# Reshaping a nanobody against MsrB

The target is the bacterial peptide methionine sulfoxide reductase MsrB: MKGKDKIIRTEQEWKNILTPEQYTILREKGTERPFTGKYDLFFEPGTYVCAGCGHELFISDSKFNSGCGWPAFDAPVEKSAIEYKKDKGFGMMRVEILCSNCGGHLGHVFNDGPTETGERYCVNSASLNFKEEETKE

The starting binder is a nanobody: QVKLEESGGGLVQAGGSLRLSCAASGRTSLISAMGWFRQTPGKERELVAAIDSLGGSTHYADSVKGRFTISRDNAKSTVYLQMNSLKPEDTAVYYCAAESGYNNRLYWGPGTQVTVSS

Predicted complex (target, then binder):
């Protein structure tokens, strides 16, 4: 378990390590077009980490097909991995989710999930990298 | 840069229906929400309906609840406003708006006139 690691980077430093798409999503809070992300219909066993800092965020066991065009998870690896921020625009109440380690924008969480958690973490593929399930040691 | 274009406005009898469309182009990945505002001369623009870019949240002004429905085409960065049971009070210029999640910047379309005759 890792708490905040004081990931402090300038926006230029982020631009140097992130692709333009990743920067738009993680740092500028963009949303990838639906049905275009590499993890939308991707269900291989493994762990999803923050594309900006490598912090573990989700595991494949929590992933489900929401049909909405973005990767969806019913829970994070642990709640402390995610920072939650109320997002109120155009009279709508939404809850933004961010990587707790670097503050990178991930997407939003909704209470309309189909599983026992009742939650749908709707996450941009560009915010994530996938680590295949591996044999330790 | 986000660019918005509305269509579907026009003249309609009270009780009738219209469907407005708003197509977004440019850096559409920055859009966190889209919506419709309306304005009559001499008044501020008022929010009519909004939908987030992820389809999970909608909002309606009390004056249009049950009569108007906002929706979007996920593949095309386009939102629609279905306006049913139109009243003369709905007469206004309707503007499409998009909000950037990064800095809460608003982008506006040029507007489309809706006129509801009694």
């Amino acid at each position: 378990m890792k708490g905040k690691d004081k990931i402090i980077r300038t926006e230029q430093e982020w631009k140097n390590i992130l692709t333009p798409e990743q920067y738009t999503i993680l740092r500028e809070k963009g949303t990838e077009r639906p049905f275009t992300g590499k993890y939308d219909l991707f269900f291989e066993p493994g762990t999803y980490v923050c594309a900006g800092c490598g912090h573990e965020l989700f595991i494949s066991d929590s992933k489900f097909n929401s049909g909405c065009g973005w990767p969806a998870f019913d829970a994070p690896v642990e709640k402390s991995a995610i920072e939650y921020k109320k997002d109120k625009g155009f009279g709508m109440m939404r809850v933004e989710i961010l990587c707790s380690n670097c503050g990178g924008h991930l997407g939003h969480v909704f209470n309309d999930g189909p599983t026992e958690t009742g939650e749908r973490y709707c996450v941009n593929s560009a915010s994530l990298n996938f680590k295949e399930e591996e044999t330790k040691e | 840069q986000v660019k918005l274009e509305e269509s579907g406005g026009g003249l309609v009898q009270a009780g009738g229906s219209l469907r407005l469309s708003c197509a977004a182009s440019g850096r559409t990945s920055l859009i966190s929400a889209m919506g419709w505002f309306r304005q009559t001369p001499g008044k501020e623009r008022e929010l009519v309906a909004a939908i987030d870019s992820l389809g999970g949240s909608t909002h309606y002004a009390d004056s249009v609840k049950g009569r108007f429905t906002i929706s979007r085409d996920n593949a095309k960065s386009t939102v629609y406003l279905q306006m049913n049971s139109l009243k003369p009070e709905d007469t206004a210029v309707y503007y499409c708006a998009a909000e950037s999640g990064y800095n809460n910047r608003l982008y506006w379309g040029p507007g489309t006139q809706v006129t509801v005759s009694s």

Numbering runs sequentially along each chain, not by an antibody scheme. Nothing here is measured: all structures and effects on binding are model predictions.

The site includes a helical patch around the target's Glu28, a protruding segment carrying its Phe90, Met92 and Arg94, and a largely hydrophobic cluster of its Trp70, His108, Phe110 and Cys122. Each candidate makes replacements in the binder and is compared with the baseline, the best design so far.

## Ile51Pro

The binder's Ile51, in CDR2, only grazes the target's Met92. What happens with proline here?

The candidate ranks lower, with no reliable pose. So faint a contact explains little; proline, lacking a backbone NH, may disturb the strand leading into CDR2.

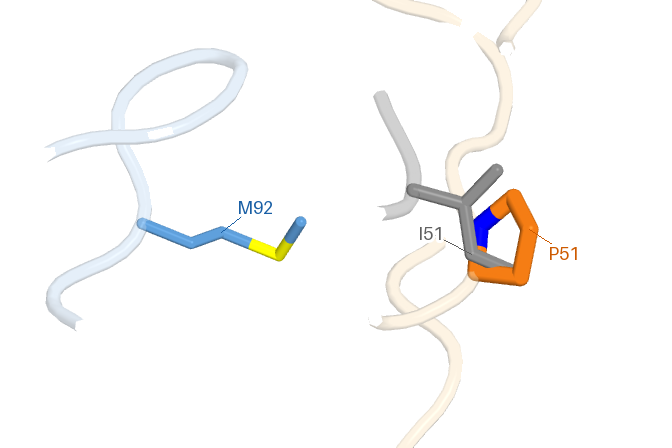
Ile51Pro near the target's Met92, with the old side chain gray, the new one orange and target residues blue. These views use one predicted model apiece and draw its polar contacts as dashes; the text goes by what most predictions agree on, which may be fewer bonds.

## Ile31Thr + Asp52Gly + His59Lys + Glu99Phe

The binder's Ile31 brushes the target's Thr31. Its Asp52 lies against Met92 and Arg94, its His59 hydrogen-bonds to the Gly91 backbone, and its Glu99 meets Phe90. How does changing them all fare?

It ranks far lower, and the docking is uncertain. Glycine removes a side chain from beside the target's Arg94, a plausible cost, though no single replacement can be blamed.

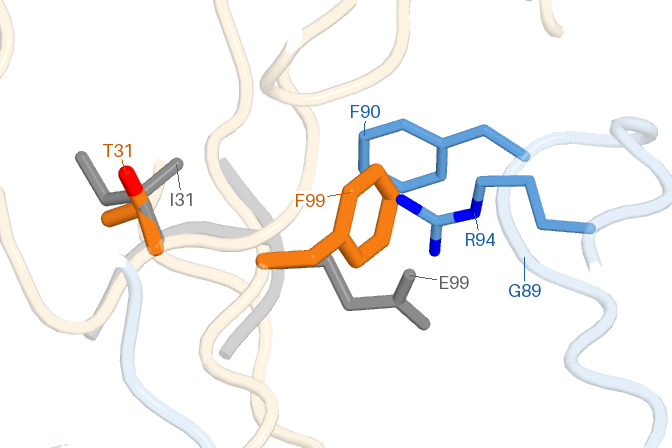
Glu99Phe and Ile31Thr overlaid on the baseline pose, with the target's Gly89, Phe90 and Arg94.

## Arg27Tyr + Leu30Pro + Ser57Gly + Gly101Leu

The binder's Arg27 hydrogen-bonds to the target's Thr24 and forms a salt bridge with Glu28. Its Leu30 skims the same patch, its Ser57 rests on Met92, and its Gly101 just reaches Lys29. Where does this combination land?

It ranks below the baseline, without a dependable pose. Tyrosine cannot form that salt bridge, which may contribute.

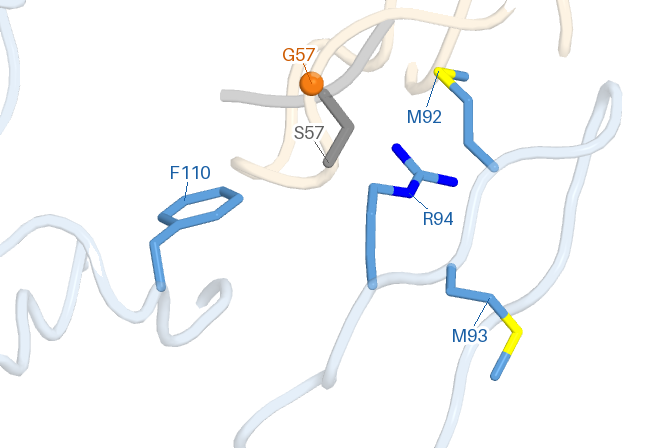
Ser57Gly overlaid on the baseline pose, with the target's Met92, Arg94 and Phe110.

## Leu30Phe + Gly35Leu + Gly56Asp + Tyr102Phe

The binder's Tyr102 leans on the target's Glu28. Its Leu30, Gly35 and Gly56 make only glancing contacts, near Glu28, Phe90 and Phe110 respectively. What does mostly added bulk do?

The ranking falls steeply, and no convincing complex emerges. Perhaps the glycine positions have little spare room.

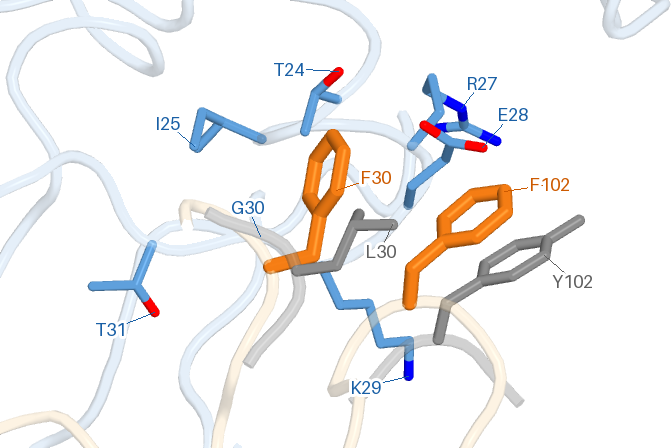
Tyr102Phe and Leu30Phe overlaid on the baseline pose, with the target's Thr24, Glu28 and Thr31.

## Ser29Val + Leu30Phe + Gly56Ser + Leu106Ala

The binder's Ser29 shares a backbone hydrogen bond with the target's Thr31, and its Leu106 sits against Phe90; its Leu30 and Gly56 are peripheral. How does this set compare?

Much lower in rank, it has no trustworthy pose. Alanine would cover less of the target's Phe90, but Leu30Phe and the loss of the binder's Gly56 are also suspects, both recurring from the previous candidate.

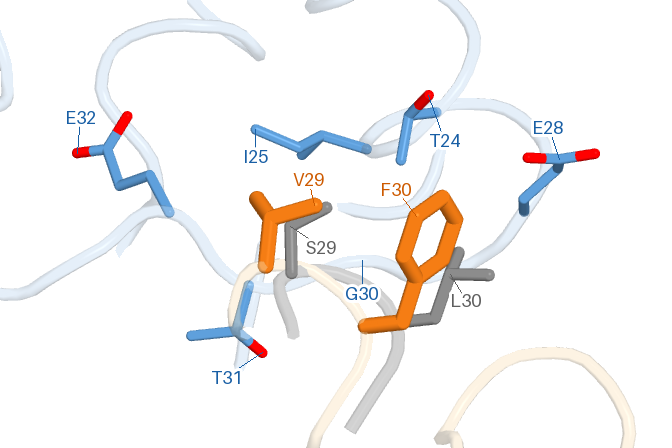
Leu30Phe and Ser29Val near the target's Thr24, Glu28 and Thr31.

## Leu54Pro + Glu99Asp + Tyr102Leu + Leu106Met

The binder's Leu54 nestles among the target's Trp70, His108, Phe110 and Cys122. Its Glu99 and Leu106 flank Phe90, and its Tyr102 meets Glu28. What follows from replacements that broadly preserve polarity?

This candidate ranks lower, its placement unresolved. Proline's short, rigid ring may fill the hydrophobic cluster poorly, though the other changes could matter too.

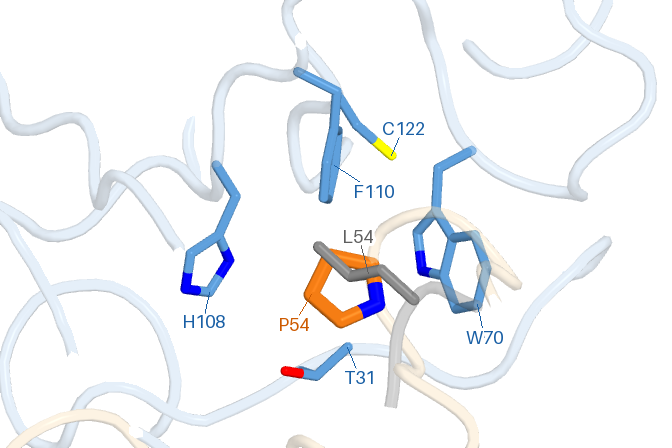
Leu54Pro with the target's Trp70, His108, Phe110 and Cys122.

## Gly35Asp

The binder's Gly35, at the end of CDR1, scarcely reaches the target's Phe90. What does aspartate do here?

It ranks the design far lower and leaves the pose in doubt. Since the candidate with leucine here also fell sharply, the likely problem is space, perhaps worsened by burying a charge.

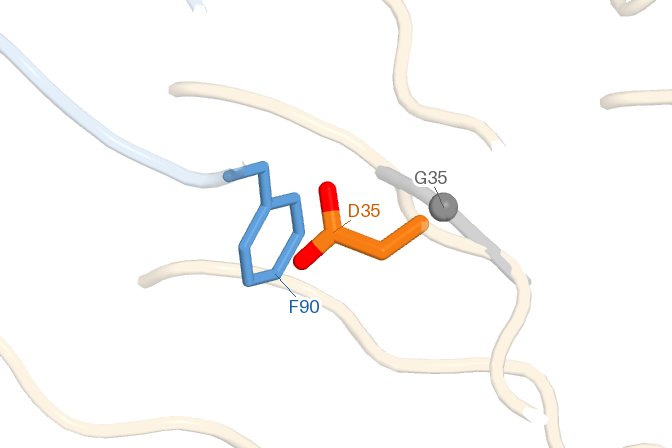
Gly35Asp overlaid on the baseline pose, beside the target's Phe90.

## Arg27Tyr + Ser29Tyr + Thr58Tyr + His59Ile

The binder's Arg27, Ser29 and His59 hydrogen-bond to the target's Thr24, Thr31 and Gly91 respectively, while its Thr58 grazes Met92. How do tyrosines and an isoleucine compare?

They rank lower together, with no clear docking. Giving up the arginine's charge and the histidine's hydrogen bonding is a possible cause.

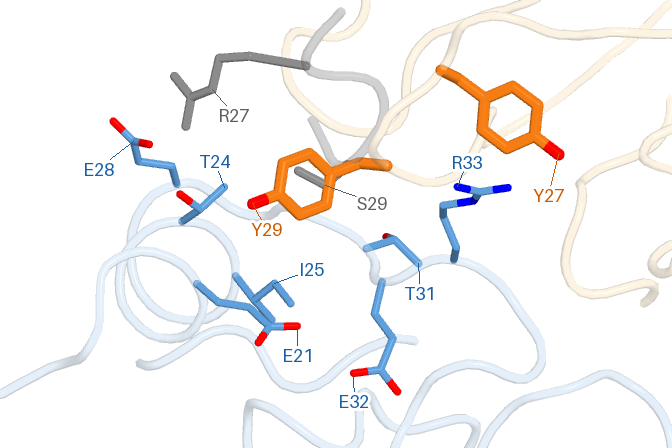
Ser29Tyr and Arg27Tyr near the target's Thr24, Glu28 and Thr31.

## Ala50Tyr + Leu54Met + Thr58Tyr + Gly101Lys

The binder's Ala50 touches the target's Phe90 and Met92, and its Leu54 occupies the Trp70 cluster. Its Thr58 and Gly101 lightly brush Met92 and Lys29. What comes of longer side chains throughout?

The design ranks well below the baseline, lacking a credible pose. Tyrosine at 50 might crowd the target's Phe90, but the effects cannot be separated here.

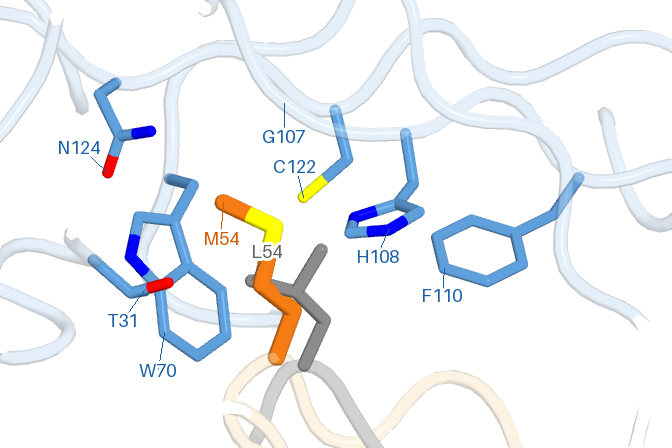
Leu54Met with the target's Trp70, Phe110 and Cys122.

## Arg27Pro + Ser57Arg + Thr58Ser + Ala97Ser

The binder's Arg27 pairs with the target's Glu28, its Ser57 and Thr58 border Met92, and its Ala97 skims Phe90. What is the net effect?

A lower rank results, again without a settled pose. Losing the salt bridge may matter, as may placing arginine near the target's Arg94.

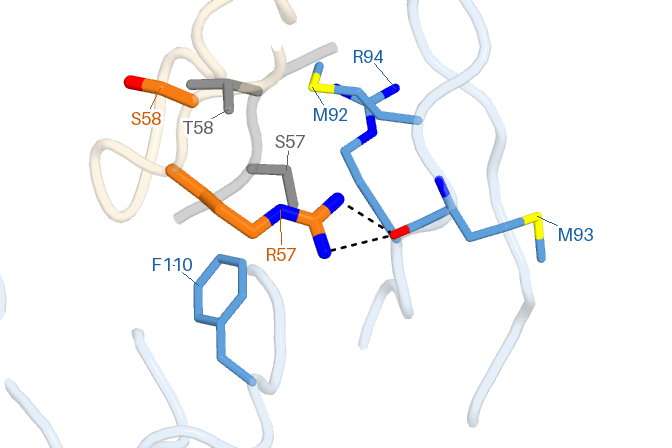
Ser57Arg and Thr58Ser near the target's Met92, Arg94 and Phe110.

## Leu54Met

The binder's Leu54 contacts the target's Trp70, His108, Phe110 and Cys122. What does methionine do on its own?

It ranks far higher and becomes the baseline. Met54 keeps the target's Trp70, Phe110 and Cys122, leaves His108, and reaches Thr31 and Gly107; the binder's Asp52 now also meets Phe110. A flexible, unbranched side chain probably fits this cluster better, as might be expected of an enzyme that acts on oxidized methionine. The earlier drop with Leu54Met therefore likely came from its companions.

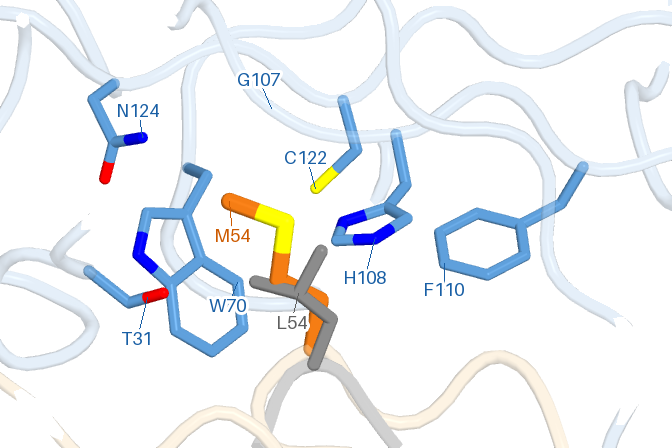
Leu54Met with the target's Thr31, Trp70, Gly107, Phe110 and Cys122.

## Ala33Ile + Asp52Glu + Gly55Gln + Leu106Lys

The binder's Ala33 and Leu106 touch the target's Phe90, its Asp52 lies against Met92, Arg94 and Phe110, and its Gly55 has no lasting contact. How does this set fare?

It ranks higher, and all four replacements carry forward. Ile33 spreads across the target's Gly89, Phe90, Met92 and Arg94. Glu52 leaves Phe110 but forms a salt bridge with Arg94, Gln55 rests on Phe110 and hydrogen-bonds to Asp112, and Lys106 stays against Phe90. The binder's His59 picks up Met92 as its Ala50 and Ser57 lose it. Longer reach plausibly helps, though the credit is shared.

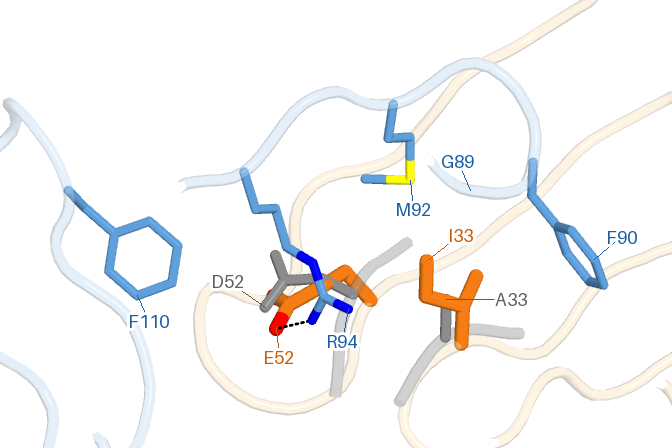
Asp52Glu and Ala33Ile with the target's Phe90, Met92 and Arg94.

## Ser53Ile

The binder's Ser53 sits at the fringe of the target's Thr31 and Trp70. What difference does isoleucine make?

The rank is about the same, so the baseline stays. Ile53 does settle against the target's Trp70, but that contact apparently adds little.

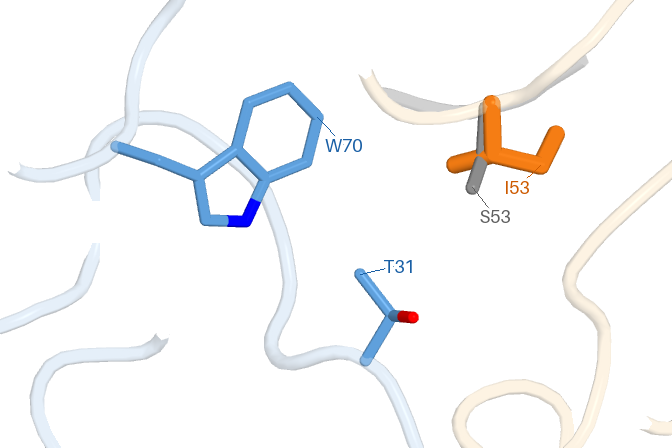
Ser53Ile beside the target's Thr31 and Trp70.

## Glu99Lys

The binder's Glu99, in CDR3, lies along the target's Phe90. What happens when its charge is reversed?

The candidate ranks roughly level and is not kept. Lys99 contacts the target's Gly89 and Phe90 and forms a salt bridge with Asp87, but also approaches the positive Arg94. Attraction and repulsion may cancel.

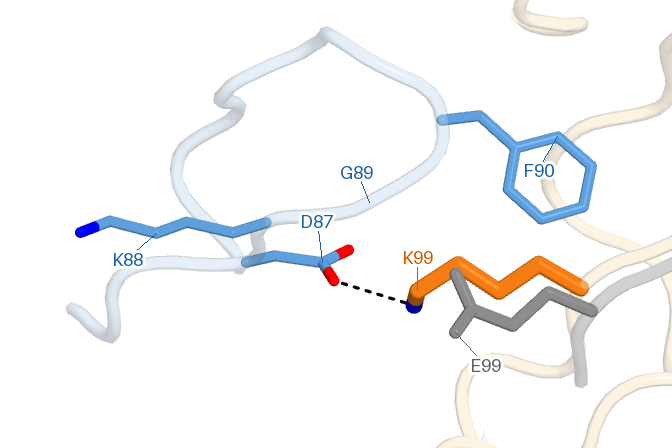
Glu99Lys with the target's Asp87, Gly89 and Phe90.

## Ser29Asn + Met34Tyr + Ser53Ile + Ala98Ile

The binder's Ser29 bonds backbone to backbone with the target's Thr31, its Ser53 borders Thr31 and Trp70, and its Met34 and Ala98 hardly reach Phe90. Where does this candidate fall?

It ranks higher and becomes the baseline. Asn29 keeps the backbone bond, Ile53 now rests on the target's Thr31, and Tyr34 and Ile98 remain marginal, while Met54 loses Gly107. These contacts do not explain the gain, and Ser53Ile alone made no real difference.

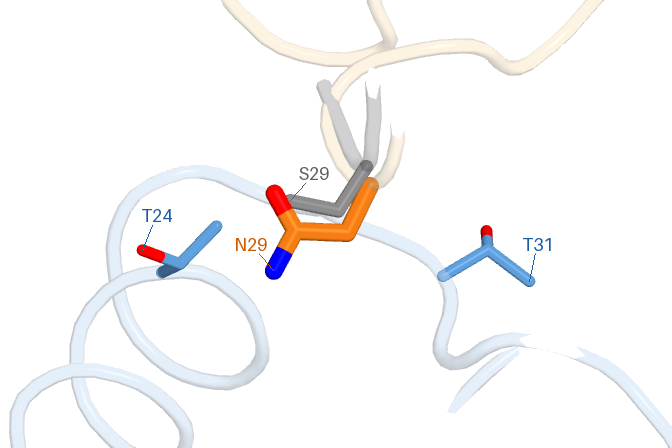
Ser29Asn near the target's Thr24 and Thr31.

## The resulting design

That candidate is the best overall, ranking far above the start with a confidently predicted interface: QVKLEESGGGLVQAGGSLRLSCAASGRTNLISIYGWFRQTPGKERELVAAIEIMQGSTHYADSVKGRFTISRDNAKSTVYLQMNSLKPEDTAVYYCAIESGYNNRKYWGPGTQVTVSS

It carries Ser29Asn + Ala33Ile + Met34Tyr + Asp52Glu + Ser53Ile + Leu54Met + Gly55Gln + Ala98Ile + Leu106Lys.

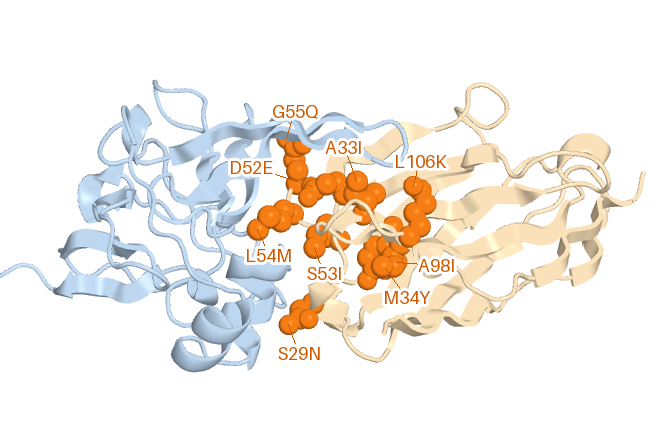
The final complex, with the target pale blue, the binder pale orange and side chains differing from the start as orange spheres.

## What MsrB wants from a binder

The predictions most clearly favor methionine at binder position 54, among the target's Trp70, Phe110 and Cys122. They also favor surrounding the target's Phe90 with nonpolar surface, supplied by the binder's Ile33, Phe37, Leu47, Ala50 and Ala97 and the aliphatic stems of its Glu99 and Lys106.

With less isolated evidence, they favor complementary polar partners: arginine at binder position 27 for the target's Glu28, glutamate at 52 for Arg94, glutamine at 55 for Asp112, and a backbone at 29 placed to bond with Thr31.

They disfavor proline at binder position 51 and aspartate at 35, where glycine looks safest. Candidates replacing the binder's Arg27 or Gly56 also rank lower, though always with other changes. Finally, an extra contact does not guarantee a predicted gain, especially when a new salt bridge brings a like charge close by.